Researcher: How does this 70-residue minibinder sit on its target, a DUF3168 domain-containing protein from Pseudomonadota?

Target: MSLEQDFARAAIDWLAGDAALVAQVNGVFHRSPARIAAPYVVLEDVLATDWSTKDRPGREARLAFTIRDGSDDSGPAAAITAALEARLAAMPPTGGGYRMVSLSPLRSRTLRIDALWLVTLDYRARLLQL

Starting binder: SKIEMYKKALEILAEGIKIAKERYELMKKDHKEGNPITQEDLVQQALWINRLETQYDVVKELLEKEEAAQ

This is the structural model for those sequences.
Amino acid sequence: MSLEQDFARAAIDWLAGDAALVAQVNGVFHRSPARIAAPYVVLEDVLATDWSTKDRPGREARLAFTIRDGSDDSGPAAAITAALEARLAAMPPTGGGYRMVSLSPLRSRTLRIDALWLVTLDYRARLLQL
Amino acid sequence: SKIEMYKKALEILAEGIKIAKERYELMKKDHKEGNPITQEDLVQQALWINRLETQYDVVKELLEKEEAAQ
Repeated sequence: MSLEQDFARAAIDWLAGDAALVAQVNGVFHRSPARIAAPYVVLEDVLATDWSTKDRPGREARLAFTIRDGSDDSGPAAAITAALEARLAAMPPTGGGYRMVSLSPLRSRTLRIDALWLVTLDYRARLLQL
Repeated sequence: SKIEMYKKALEILAEGIKIAKERYELMKKDHKEGNPITQEDLVQQALWINRLETQYDVVKELLEKEEAAQ
């Protein structure tokens, strides 16, 4: 498996292990699930480019997390967003075969689509192979 | 050259993003009026726009890195 695929799996497992986040959603998924009721979190995409040093293979990964919530106002979606961001900020620097040099938020976007709140959170991870 | 290649890719992505955003606005109107566009179709178009913008940002960083190396 690639560094970014290992990281994506670790990130999903890390998010799913947070009681505060899990209490607010019906699940945390990698790639869109079939027929799950909102609210839920998805890791939609991972785009990776080379980030190798002279001595170590490395990847720079951009991850798109989404939150879908069906509440009337944006408060619940914002609370889930805050929990997600707080949990990612606590992501361990070492995982299965990689060292996470950094995990940085890049962009947040909130859209109201019909009765659905869609929050997109873009992150950049810089990873080195152990 | 890599610089010319990246500049061309950015032009293509910028145009694609513009078209995708225009399509999203039309899809919203169709959805509001009822029929062939579903809520999920709107979500997927919004995510497609986000993916294109991410690709744009990656190529822009590659261009900046290549220009700095000259």

Modeller: Its second helix lies across the target's strands. Binder L42, V43 and V58 meet the hydrophobic target residues I113, L118 and L47, with salt bridges nearby. All structures and binding effects here are computed predictions, with no experimental measurements behind them.

Researcher: Binder R51 forms a salt bridge with target D45. What does R51->K do?

Modeller: It is predicted to be harmless, and the starting design remains the incumbent, our best so far. Lysine rests against target D45 without the bridge, suggesting that this pairing is dispensable.

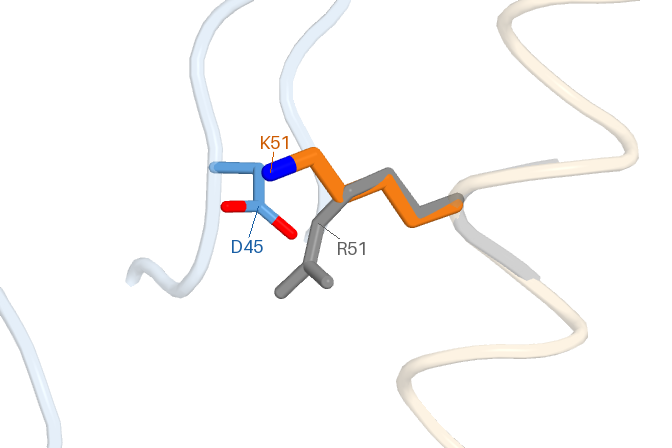
R51->K beside target D45, with the old side chain gray, the new one orange and target residues blue. These views use one predicted model apiece and draw its polar contacts as dashes; the text counts only contacts that most of the models share.

Researcher: And E40->D, shortening the acid paired with target R68?

Modeller: The modelled interaction is essentially unchanged, so the incumbent stays. Aspartate makes no lasting target contact, so this bridge probably contributes little.

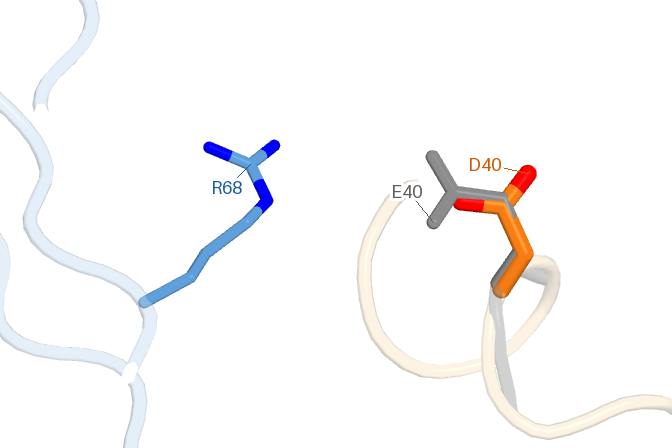
E40->D with target R68.

Researcher: Binder D57 pairs with target R107. What about D57->W?

Modeller: That is predicted to be harmful. Tryptophan only grazes target R62, and binder E61 also loses its bridge to target R124. The ring seems to offer little in return for the lost charge pairs.

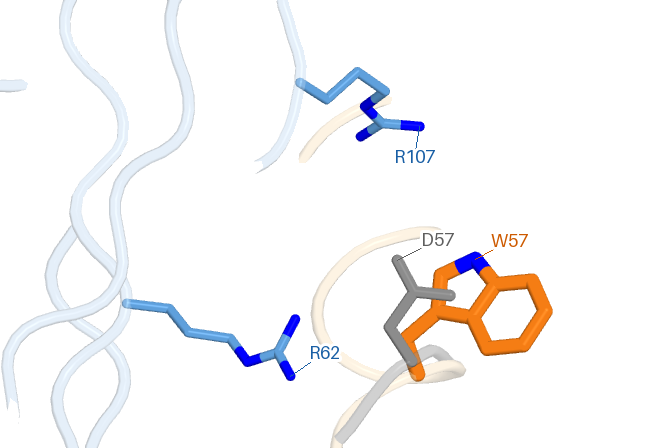
D57->W with target R62 and R107.

Researcher: Binder T54 rests on target R62 and hydrogen-bonds to target R107. How does T54->W fare?

Modeller: The modelled interaction gets weaker. Tryptophan spreads over target D45, L47, R62, L63 and A64, and binder E53 gains a bridge to target R107. Despite those contacts, the site may suit a small side chain better.

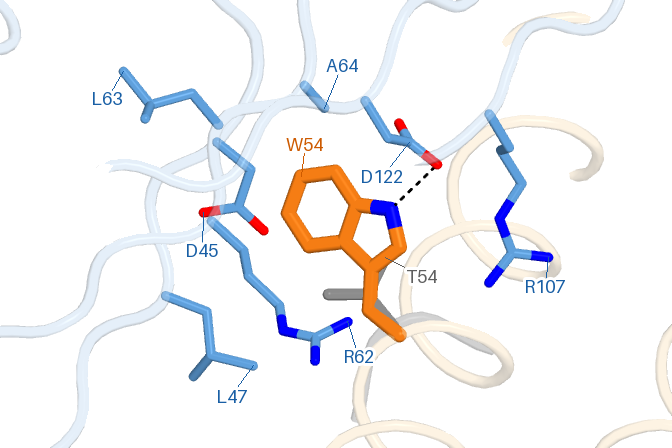
T54->W among target D45, L47, R62, L63, A64 and R107.

Researcher: Consider Q39->Y/V43->I/E61->W. Binder Q39 hydrogen-bonds to target D114 and touches L116, binder V43 meets target L118, and binder E61 bridges target R62 and R124.

Modeller: This mutant is predicted to be very harmful. It cannot be placed reliably on the target, so its contacts are unknown. Losing polar partners may matter, but no single mutation can be blamed.

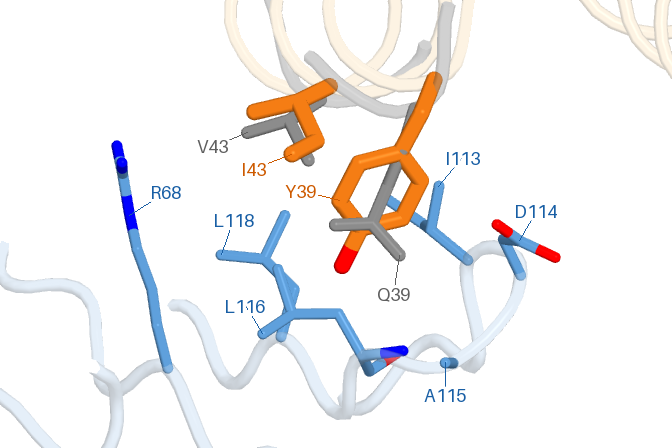
Q39->Y/V43->I near target D114, L116 and L118.

Researcher: What about Q44->R/R51->I/V58->F? The original residues respectively brush target R68, pair with target D45, and lie against target L47 and R62.

Modeller: The modelled interaction gets much weaker. Arginine finds no steady partner, isoleucine hardly reaches target D45, and phenylalanine sits on target T49 and R62. Bulk at binder position 58 could contribute, though the effects cannot be separated.

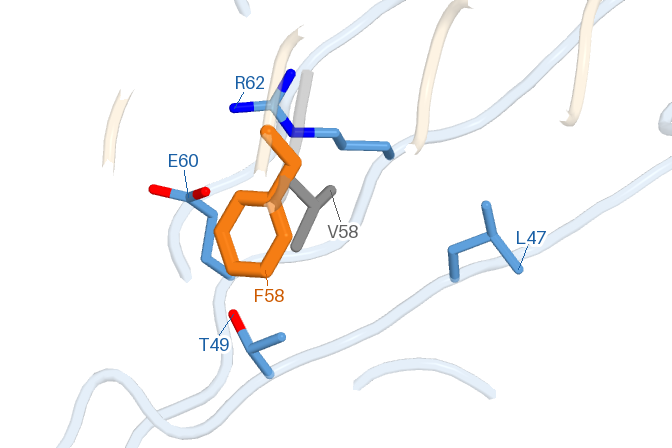
V58->F with target L47, T49, E60 and R62.

Researcher: And Y24->M/E40->D/T54->D? Binder Y24, on the first helix, skims target I113, while binder E40 contacts target R68 and binder T54 contacts target R62 and R107.

Modeller: Predicted binding weakens sharply. Binder M24 and D40 lack steady contacts, and binder D54 bridges target R107 but sits near the acidic target D122. Binder N50 gains contacts, while binder Q39, V43 and L47 lose packing. Since E40->D alone is tolerated, repulsion at position 54 is a plausible but unproven cause.

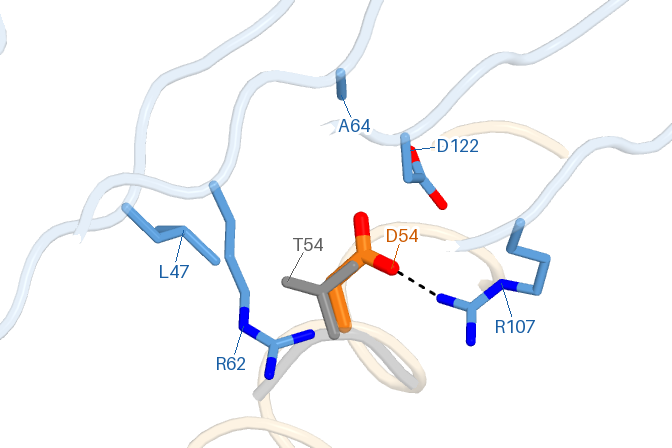
T54->D near target R62, R107 and D122.

Researcher: L42->V/V43->I/V58->T alters the residues on target I113, L118, and L47 with R62. What happens?

Modeller: Together they are predicted to be harmful. Valine still meets target I113, isoleucine touches target L116 and L118, and threonine hydrogen-bonds to target R62. Lost hydrophobic packing at binder position 58 may matter, but the other mutations could too.

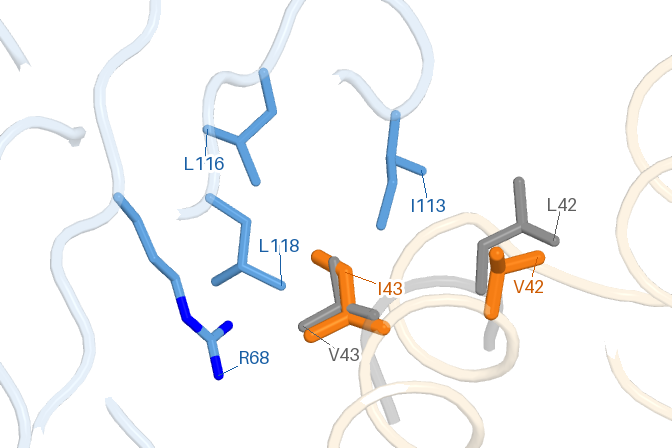
L42->V/V43->I with target R68, I113, L116 and L118.

Researcher: What of G16->A/R51->S/T54->D? Binder G16, in the first helix, has no regular target partner, whereas the others contact target D45, R62 and R107.

Modeller: The modelled interaction gets far weaker. No reliable binding arrangement emerges, so contacts cannot explain it. T54->D again appears in a poor mutant, though never by itself.

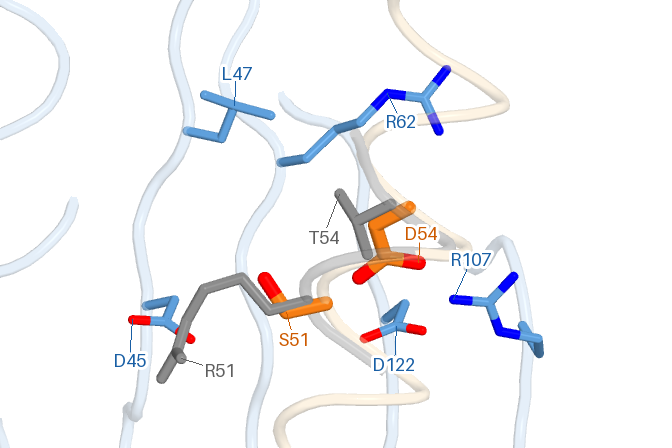
R51->S/T54->D, overlaid on the earlier design's pose, near target D45, R62, R107 and D122.

Researcher: How about V58->E alone, replacing the valine against target L47 and R62?

Modeller: It is predicted to be harmful, leaving the starting design as incumbent. Glutamate bridges target R62, but binder E61 loses its own bridge to that arginine. Despite added contacts elsewhere, the binder apparently gives up hydrophobic packing just to relocate a charge pair.

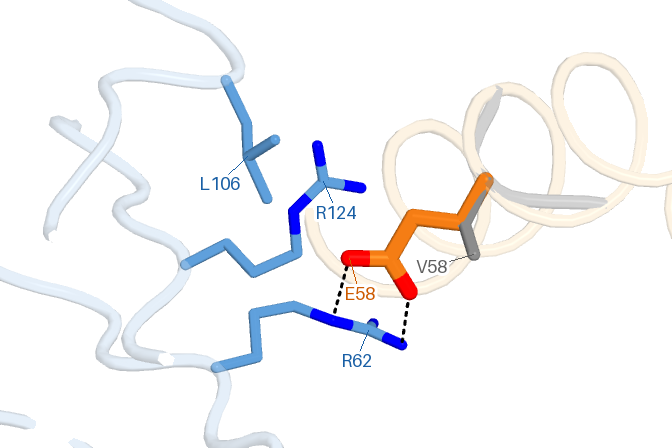
V58->E with target R62, L106 and R124, the old binder overlaid on the new pose.

Researcher: Binder A46, on the second helix, scarcely reaches target L111, I113 and L118. What does A46->Y do?

Modeller: The modelled interaction gets stronger, and this mutant becomes the incumbent. Tyrosine settles against target L111 and L118, probably covering hydrophobic surface that alanine leaves open. Binder L47 and R51 also gain packing, although binder N50 loses its hydrogen bond to target D122.

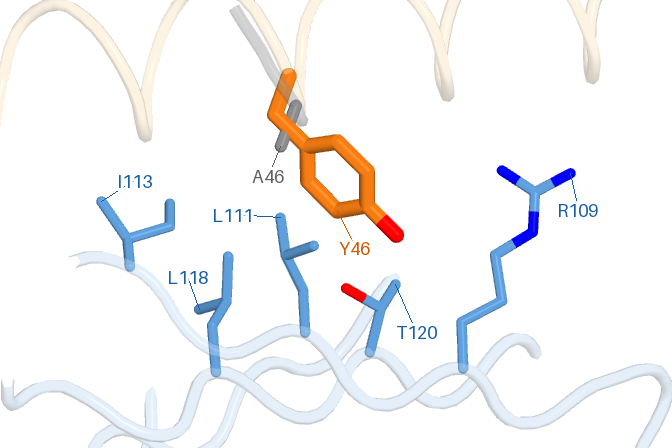
A46->Y among target R109, L111, I113, L118 and T120.

Researcher: With Y46 in place, binder T54 still rests on target R62. What about T54->F?

Modeller: That is predicted to be harmful and is not kept. Phenylalanine contacts target L47, R62 and L106. As with tryptophan, wider contact brings no benefit, suggesting that large rings fit poorly here.

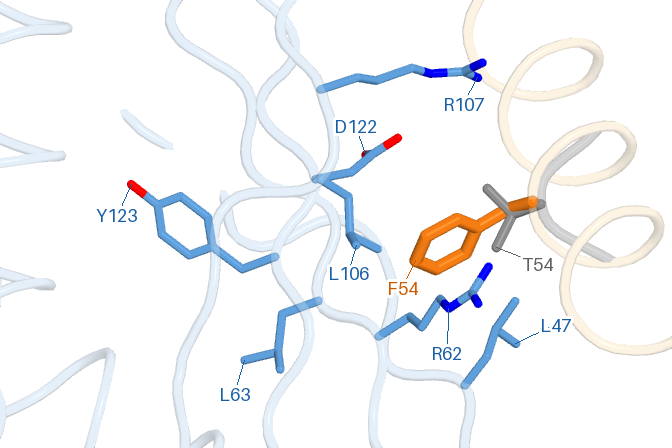
T54->F near target L47, R62, L106 and R107.

Researcher: And Y24->F/H31->R/P36->K? In the binder's first helix, Y24 grazes target L111 and I113, and H31 touches and hydrogen-bonds to target D114. Binder P36, in the loop, has no steady partner.

Modeller: The combination is predicted to be helpful and becomes the incumbent, retaining Y46. Arginine forms a salt bridge with target D114, which loses its hydrogen bond to binder Q39. Phenylalanine only brushes target L111, and lysine makes no lasting contact. The new charge pair might contribute, but this mutant does not isolate it.

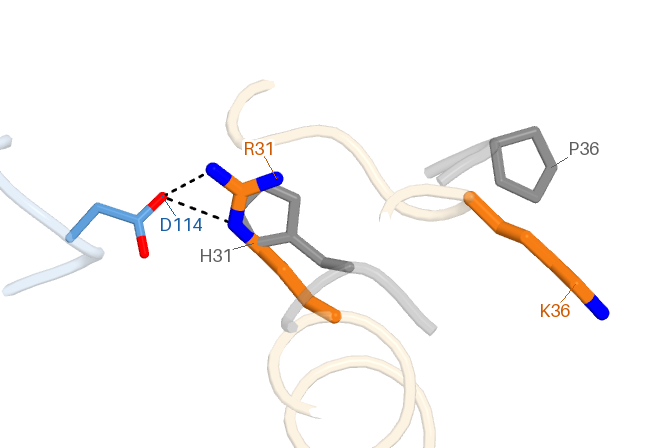
H31->R/P36->K with target D114.

Researcher: In this incumbent, binder R51 both lies against and bridges target D45. How does R51->K fare here?

Modeller: Predicted binding stays about level, and arginine is retained. Lysine preserves both contacts, so either positive side chain seems adequate.

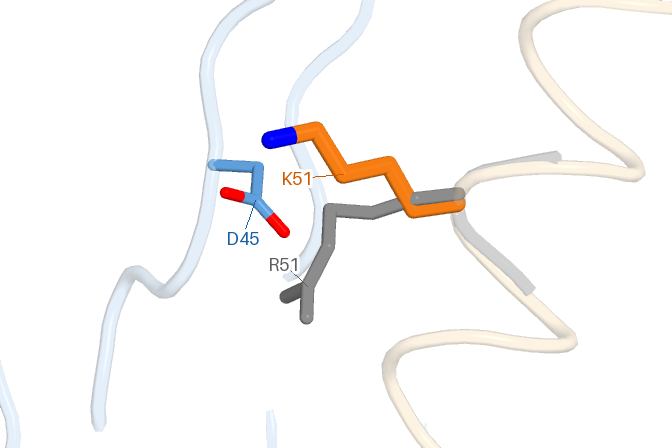
R51->K beside target D45.

Researcher: What about I19->L, at a first-helix position with no steady target contact?

Modeller: It is predicted to be harmless but is not carried forward. Leucine also stays off the target, which probably explains why this conservative swap matters so little.

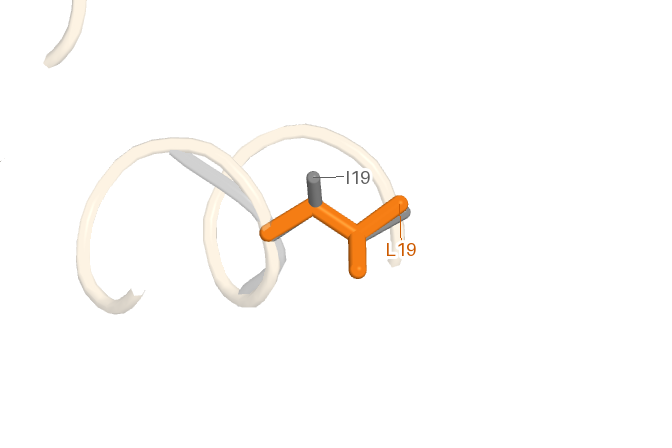
I19->L, with no target residue near enough to show.

Researcher: And R31->A, at the arginine paired with target D114?

Modeller: The modelled interaction hardly changes, and the incumbent stays. Alanine has no steady target contact, so the bridge appears unnecessary. Contacts therefore leave the earlier gain from Y24->F/H31->R/P36->K unexplained.

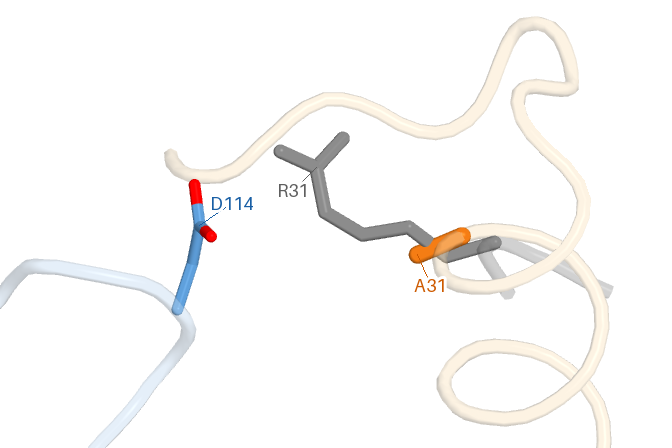
R31->A with target D114.

Researcher: Which design comes out best overall?

Modeller: The one carrying Y24->F/H31->R/P36->K/A46->Y. Its interface is confidently modelled, and it is predicted to bind better than the start.

Final binder: SKIEMYKKALEILAEGIKIAKERFELMKKDRKEGNKITQEDLVQQYLWINRLETQYDVVKELLEKEEAAQ

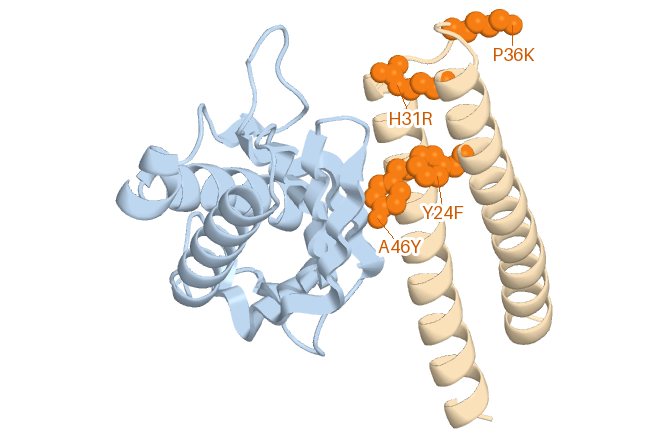
The whole final complex, with the target pale blue, the binder pale orange and side chains that differ from the start as orange spheres.

Researcher: So what does this target want from a binder?

Modeller: The predictions favor a helix that covers the hydrophobic patch of target L111, I113 and L118, using aliphatic side chains at binder positions 42 and 43 and tyrosine at 46, the clearest single gain. They also favor compact residues against target R62, namely binder T54 and V58.

Polar contacts complete the interface. Binder Q39 hydrogen-bonds to the backbone of target I113, binder N50 and E53 engage target R109, and binder E61 pairs with target R62 and R124. Aspartate is preferred to tryptophan at binder position 57, although its starting bridge is not among the final contacts. The bridges from binder positions 31, 40 and 51 each appear dispensable.

The predictions disfavor large rings at binder positions 54 and 57 and glutamate at 58. Aspartate at 54 and phenylalanine or threonine at 58 are suspect, but only from combined mutations. Added bulk is favored where it reaches the open hydrophobic patch, and extra contacts alone do not promise stronger predicted binding.